# Minibinder variants against a bacterial ester cyclase

The binder covered a largely nonpolar surface of a bacterial ester cyclase, where helices bearing aromatic and aliphatic side chains lay beside strands and loops. The binder, a 69-residue helical minibinder, faced this surface mainly with its second and third helices.

Target sequence: MSTTQQQNKEIIARFNKEFIEGGNEALFWETVSPEFINRSAAPGQDGPDGAFQWFTQVLKMAFPDLTVTIHDQIAEGDKTVTRKSYEATHMAPFLGVPATGRRVSFGVIDIIRIVDGKYVEHWASPEMFDLYRQITA

Starting binder: HPTVEEAKEYLIEAAKIAEKGELKDPEVRRLAKRLANKVLEYGWVNPGVEELVKVIQKNQKYILKVINS

Backbone model:
Amino acid sequence: MSTTQQQNKEIIARFNKEFIEGGNEALFWETVSPEFINRSAAPGQDGPDGAFQWFTQVLKMAFPDLTVTIHDQIAEGDKTVTRKSYEATHMAPFLGVPATGRRVSFGVIDIIRIVDGKYVEHWASPEMFDLYRQITA
Amino acid sequence: HPTVEEAKEYLIEAAKIAEKGELKDPEVRRLAKRLANKVLEYGWVNPGVEELVKVIQKNQKYILKVINS
Repeated sequence: MSTTQQQNKEIIARFNKEFIEGGNEALFWETVSPEFINRSAAPGQDGPDGAFQWFTQVLKMAFPDLTVTIHDQIAEGDKTVTRKSYEATHMAPFLGVPATGRRVSFGVIDIIRIVDGKYVEHWASPEMFDLYRQITA
Repeated sequence: HPTVEEAKEYLIEAAKIAEKGELKDPEVRRLAKRLANKVLEYGWVNPGVEELVKVIQKNQKYILKVINS
């Protein structure tokens, strides 16, 4: 594994811990390229502003105490696959389900392409059945 | 990525399969699960699309029947 690939894994780990979990908004803008595209998002929501709003206005609103655990990271070329899980309390409407106050735990696998230390592309596959089952129980 | 109209069609089809009891067939069950998952994943990345959220909400009973099959 190259030195760049190891640095890319560390950048992703810091982003998950300090931005996604910790809310360090300055780190988002330092890490995400102006050219960033989230291939999992709809057009018009797939750029840096769309991602920022999704994390800060949707994810953290519904799951304000969300914590992230990274289980695996695998790098090939400039892409890093991360297998992680989120744990949180369900505190606002999400997927048409009003806040339940339930603790949830669900997995996400994502792929991030990093060029010159910046996020440029992202794909995600969340475990939606697990999440939906828990908030509707 | 499906459009909102395609997501509606996916949930309508999944609901028909679940109501007919066709989930006993493993191949039909796999298709129904794939359709429900696509819609939930699309709702995950597009939570501001109110029409999609309403479709998910309206079909919660059938989505859960598929998930738990």

All structures were computed, and every effect on binding was judged from a prediction of the interface rather than measured. Each mutant was made from the running best and compared with it, beginning with the starting binder.

Mutant 1. Glu41 to Lys reversed a charge in the binder's second helix, where the glutamate lay against target Pro126 and Met128. The modelled interaction got much weaker. The binder could no longer be placed reliably, which suggested that a positive charge suited this site poorly, though no contacts were available to show why.

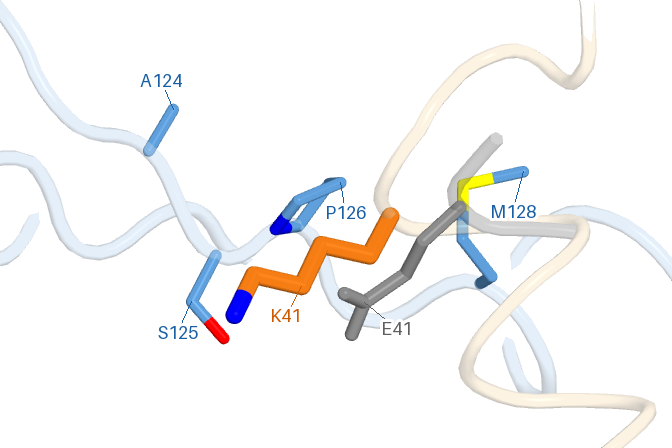
Glu41 to Lys overlaid on the earlier pose, with the old side chain gray, the new one orange, and target residues including Pro126 and Met128 blue. Each close-up shows one of several predicted models, with close polar atoms joined by dashes; a bond that most other predictions lack is treated as absent in the text.

Mutant 2. Asn37 to Ser shortened a second-helix residue that rested on target Phe129. The result was a far weaker modelled interaction, with no dependable bound arrangement. Serine may have been too short to cover the aromatic ring as asparagine had.

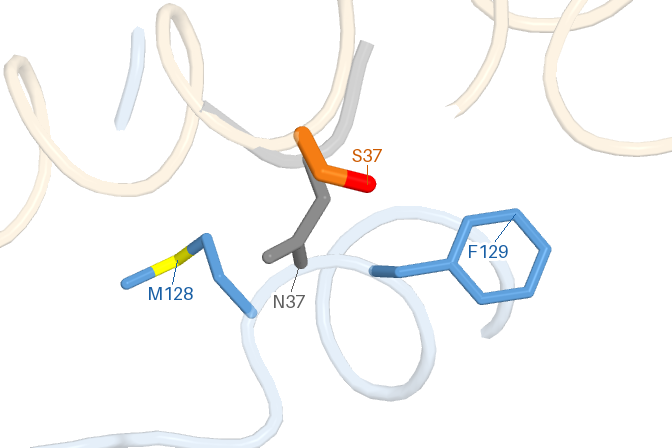
Asn37 to Ser beside target Met128 and Phe129.

Mutant 3. Lys33 to Val, Val53 to Ala and Ile67 to Lys came together. Lys33 had touched target Phe129, Val53 had grazed target Leu95 and Gly96, and Ile67 had lain across target Phe129, Tyr132 and Arg133. The modelled interaction weakened sharply, and the binder's position became uncertain. A lysine near target Arg133 could have replaced nonpolar packing with charge repulsion, but that swap was not tested alone.

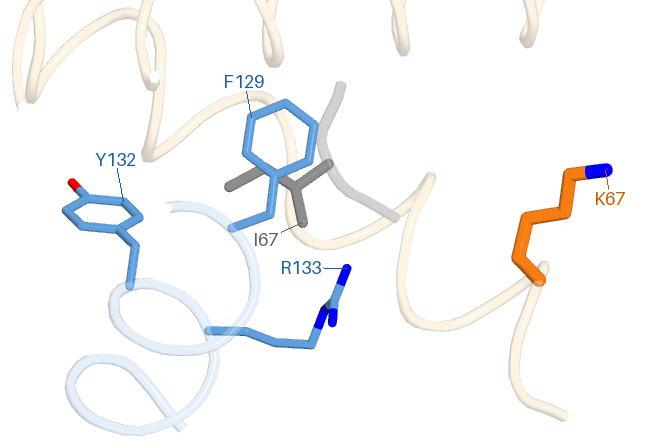
Ile67 to Lys overlaid on the earlier pose, with target Phe129, Tyr132 and Arg133.

Mutant 4. Glu41 to Phe put an aromatic ring in place of the acid next to target Pro126 and Met128. The modelled interaction got stronger, and this mutant became the running best. Phe41 kept the contact with Pro126 but not with Met128. Binder Trp44 also left target Tyr86, and binder Gln57 lost its hydrogen bond to target Gly96. An uncharged ring probably suited the nonpolar face of the proline well enough to outweigh these losses.

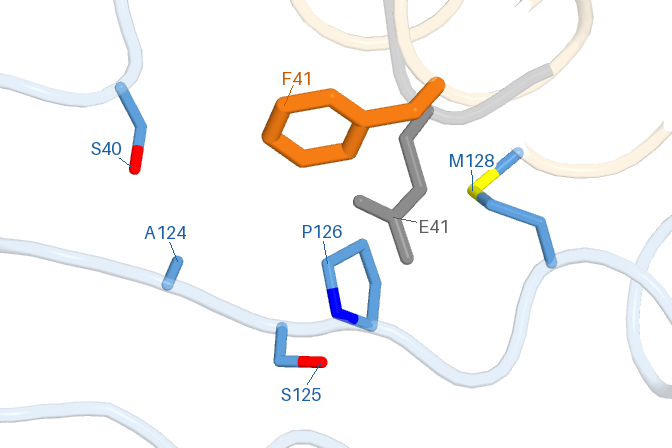
Glu41 to Phe among target Ser40, Pro126 and Met128.

Mutant 5. Gln60 to Met, Ile63 to Trp and Leu64 to Asn altered the binder's third helix. All three original residues had touched target Tyr132, and Gln60 and Leu64 also reached target Thr136. A much weaker modelled interaction followed, without a trustworthy placement. Crowding by tryptophan or the loss of nonpolar surface to asparagine could each have disturbed the packing around the tyrosine.

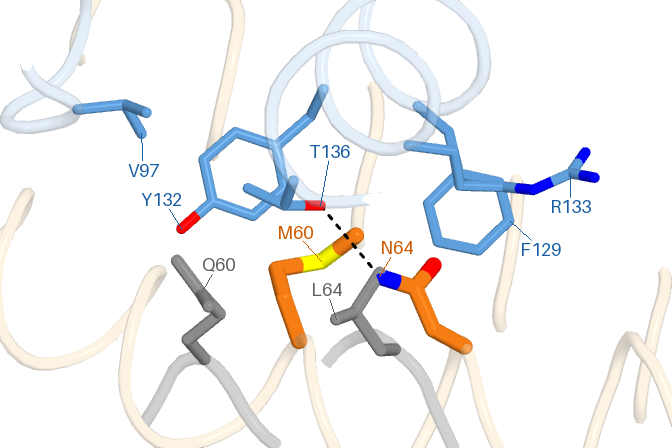
Gln60 to Met and Leu64 to Asn near target Tyr132 and Thr136.

Mutant 6. Gly43 to Leu added a side chain where the binder's second helix only brushed target Leu95. This strengthened the modelled interaction, and the swap joined Phe41 in the running best. Leu43 settled against Leu95, while binder Val53 met target Gly96 and binder Gln57 regained its hydrogen bond to that glycine's backbone. The added nonpolar contact may have helped, as may leucine's greater tendency to form a helix.

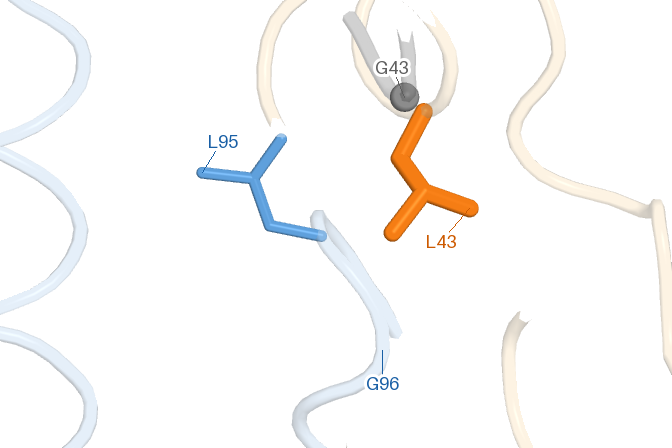
Gly43 to Leu beside target Leu95 and Gly96.

Mutant 7. Val53 to Ile enlarged a third-helix residue lying against target Gly96. The modelled interaction stayed about the same, so the swap was not kept. Ile53 made the same contact, while binder Phe41 reached target Met128 and binder Ile67 lost its packing against target Arg133. The extra carbon apparently offered little on its own.

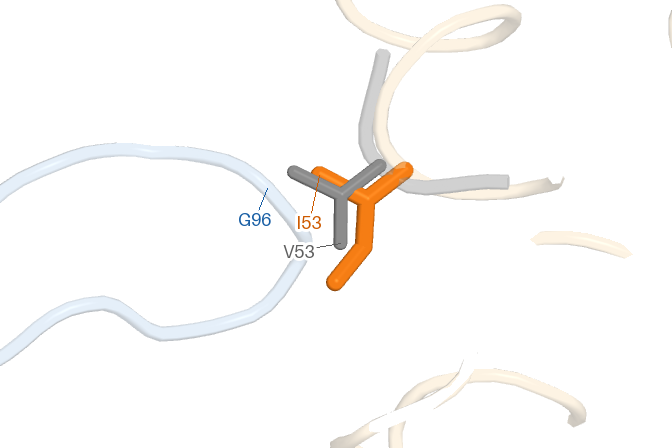
Val53 to Ile next to target Gly96.

Mutant 8. Val53 to Ile was combined with Ile56 to Leu and Leu64 to Val. Val53 had touched target Gly96, Ile56 target Tyr132, and Leu64 target Tyr132 and Thr136. The modelled interaction grew stronger, and all three swaps entered the running best. Leu56 stayed on Tyr132, Val64 kept only Thr136, and Ile53 eased away from Gly96. Binder Pro47 and Gln57 gained packing against target Trp54 and Gly96 respectively, while binder Leu43 drew back from target Leu95. The reshaped helix may have seated the binder better, although no single swap could be credited.

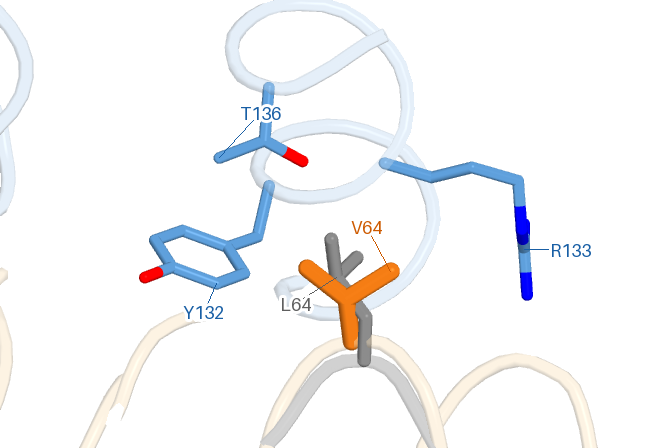
Leu64 to Val with target Tyr132, Arg133 and Thr136.

Mutant 9. Leu43 to Phe changed a binder residue that now only skimmed target Leu95. The modelled interaction got weaker. The ring made no better contact with Leu95, and target Tyr132 exchanged its contact with binder Leu56 for one with Val64. The larger side chain may have shifted the binder without adding useful packing of its own.

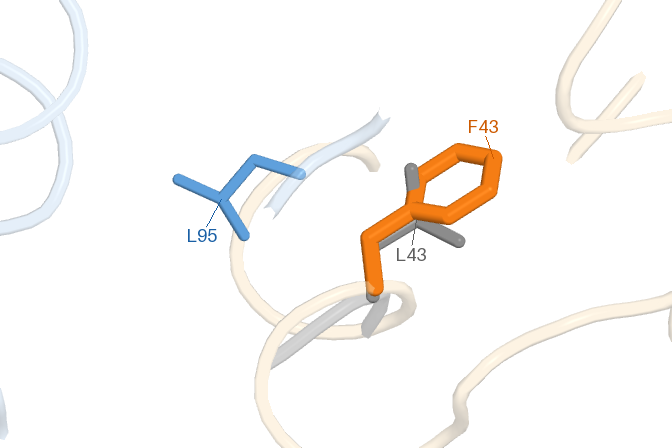
Leu43 to Phe beside target Leu95.

Mutant 10. Ile53 to Tyr, Gln57 to Phe and Ile67 to Arg spanned the third helix. Ile53 had grazed target Gly96, Gln57 had hydrogen-bonded to its backbone, and Ile67 had covered target Phe129, Tyr132 and Arg133. The modelled interaction became far weaker, and no reliable complex emerged. Phenylalanine could not supply the glutamine's hydrogen bond, and arginine brought a positive charge toward Arg133; either might have contributed.

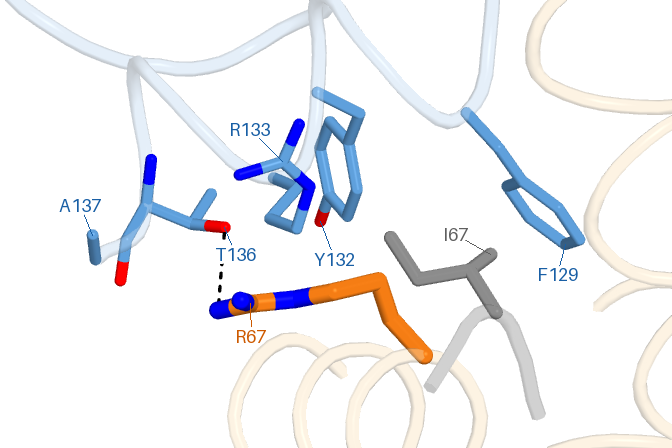
Ile67 to Arg near target Phe129, Tyr132 and Arg133.

Mutant 11. Lys33 to Trp replaced a flexible binder side chain that leaned on target Phe129. The modelled interaction was essentially unchanged, and the running best kept its lysine. Trp33 also met Phe129, and binder His1 picked up target Pro43. The lysine's hydrocarbon stem probably already provided what packing this position could use.

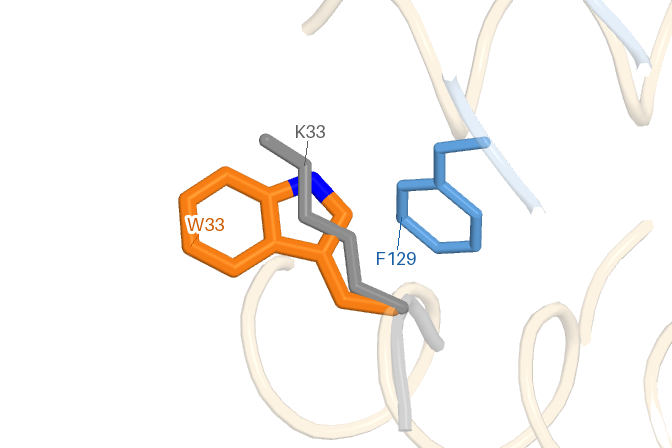
Lys33 to Trp next to target Phe129.

Mutant 12. Leu40 to Tyr changed the second-helix residue nestled among target Met128, Phe129 and Tyr132. The modelled interaction weakened greatly. Tyr40 touched the same residues, but binder Trp44 lost target Leu131 and binder Ile63 lost Tyr132, although some contacts formed elsewhere. The longer, hydroxyl-tipped ring likely fitted this nonpolar hollow poorly and displaced its neighbours.

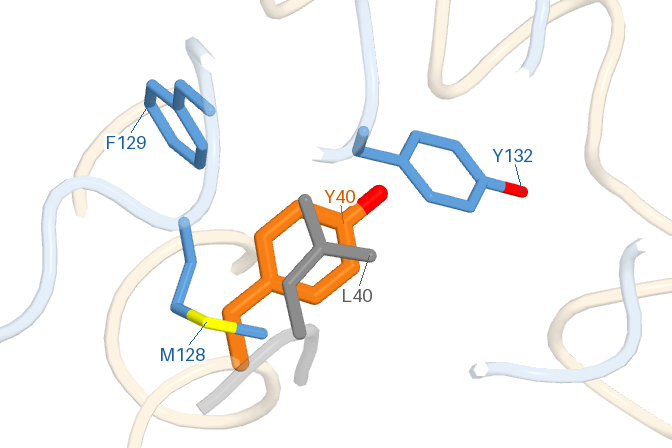
Leu40 to Tyr among target Met128, Phe129 and Tyr132.

Mutant 13. His1 to Gln altered the binder's first residue, which lay along target Ser40, Ala41 and Ala42. The strength of the modelled interaction held steady, and His1 was retained. Gln1 replaced that packing with a hydrogen bond to the Ser40 backbone, seemingly an even trade.

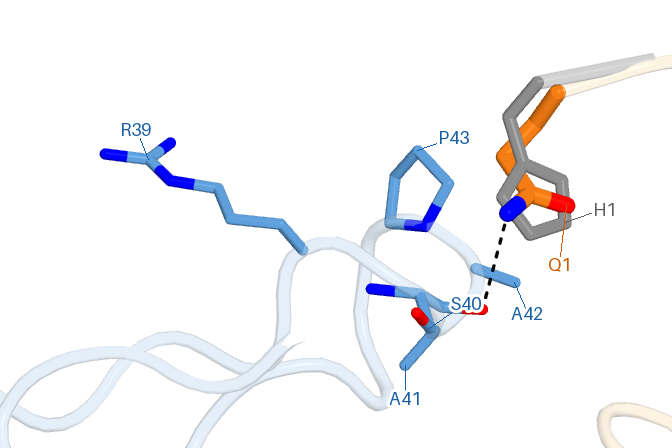
His1 to Gln along the target loop from Arg39 to Pro43.

Mutant 14. Trp44 to Lys, Val45 to Phe and Asn46 to Trp changed consecutive binder residues. Trp44 had sat among target Trp54, Phe94, Phe106, Pro126, Met128 and Leu131, with a backbone hydrogen bond to Trp54. Val45 had lightly touched target Ser40, Ala41 and Trp54, and Asn46 had skimmed target Ala42. The modelled interaction came out much weaker. Lys44 kept only packing against Trp54, Phe45 met Ala41, and Trp46 hardly reached Ala42. Emptying the hydrophobic pocket was the likeliest cause, though the swaps were not separated.

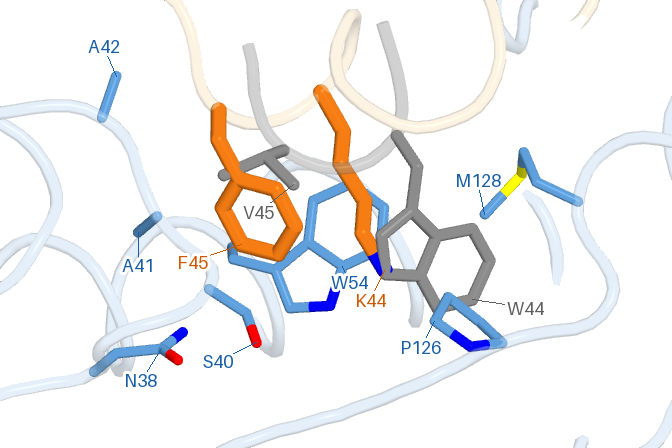
Trp44 to Lys and Val45 to Phe with target Ala41, Trp54, Pro126 and Met128.

Mutant 15. Ala36 to Tyr enlarged a small second-helix residue set against target Phe129. A weaker modelled interaction resulted. Tyr36 still touched Phe129, but binder Leu56 moved from target Tyr132 to Leu95, and binder Val64 lost target Thr136. The added bulk may have nudged the third helix out of position.

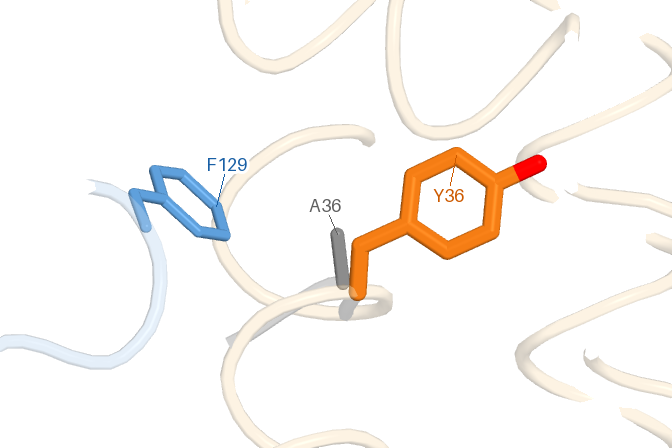
Ala36 to Tyr beside target Phe129.

Mutant 16. Leu40 to His, Phe41 to Ser and Ile53 to Asn made three binder positions polar. Leu40 had contacted target Met128, Phe129 and Tyr132, Phe41 had met target Ser40 and Pro126, and Ile53 had brushed target Gly96. The modelled interaction got far weaker. His40 hydrogen-bonded to the target backbone at Pro126, Met128 and Phe129 but left Tyr132. Ser41 scarcely reached the target, Asn53 lay against target Leu95 and Gly96, and binder Lys33 and Asn37 came off Phe129. The new hydrogen bonds apparently could not make up for the lost nonpolar packing.

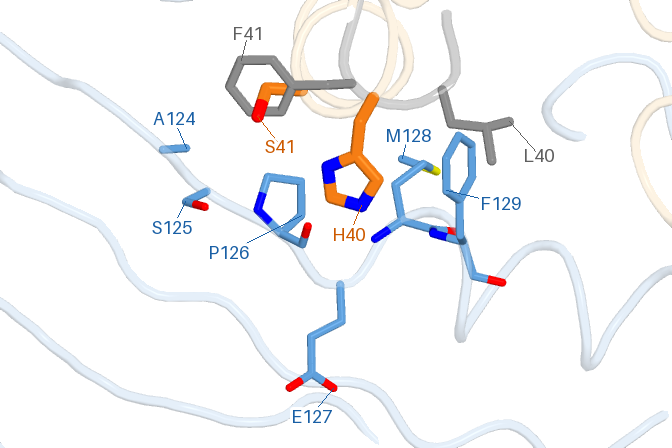
Leu40 to His and Phe41 to Ser near target Pro126, Met128 and Phe129, with the old binder overlaid on the new pose.

Mutant 17. Leu40 to Arg, Phe41 to Trp and Trp44 to Phe were made together. Leu40 had occupied the hollow by target Phe129 and Tyr132, Phe41 had rested on target Ser40 and Pro126, and Trp44 had filled the pocket by target Trp54. The swaps left the modelled interaction much weaker and the binder without a credible placement. A charge in the hollow or an underfilled pocket could have been responsible, and the share of Trp41 remained unknown.

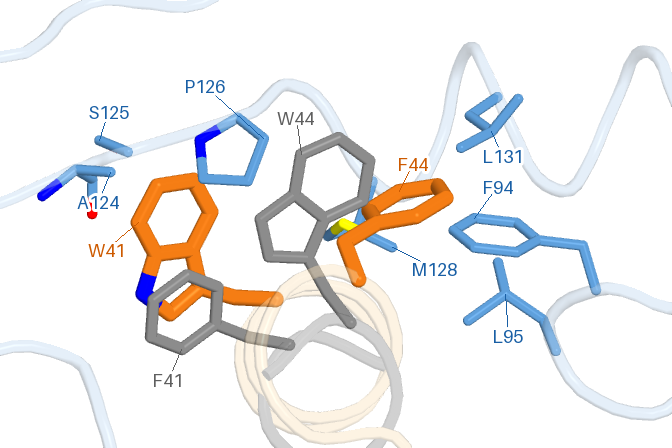
Trp44 to Phe and Phe41 to Trp overlaid on the earlier pose, with target Phe94, Pro126, Met128 and Leu131.

The best design overall was mutant 8, which carried Glu41 to Phe, Gly43 to Leu, Val53 to Ile, Ile56 to Leu and Leu64 to Val. Its modelled interaction was much stronger than that of the starting binder, and its interface was predicted with confidence.

Final binder: HPTVEEAKEYLIEAAKIAEKGELKDPEVRRLAKRLANKVLFYLWVNPGVEELIKVLQKNQKYIVKVINS

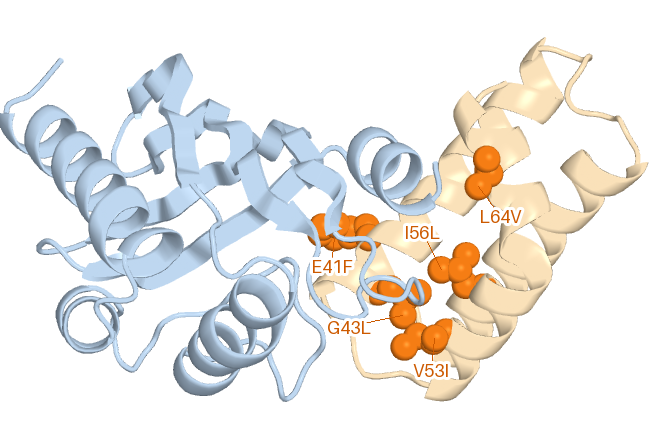
The whole final complex, with the target pale blue, the binder pale orange, and side chains that differ from the start as orange spheres.

The predictions favored a binder with closely fitted nonpolar side chains at the centre of its second helix: tryptophan at 44 in the pocket by target Trp54, leucine at 40 among target Met128, Phe129 and Tyr132, and phenylalanine at 41 on target Pro126. Around target Phe129, they preferred alanine to tyrosine at binder position 36 and asparagine to serine at 37, while position 33 accepted lysine or tryptophan. At binder position 43, leucine did better than glycine or phenylalanine.

On the third helix, the favored pattern was aliphatic side chains at 56, 63, 64 and 67 along the target helix bearing Tyr132 and Thr136, with binder Gln57 hydrogen-bonded to target Gly96, although this evidence came from combined swaps. The predictions argued against large rings at binder positions 36 and 40 and against lysine at 41. Less directly, they also disfavored positive charges at 40, 44 and 67, and trading central hydrophobic packing for polar contacts.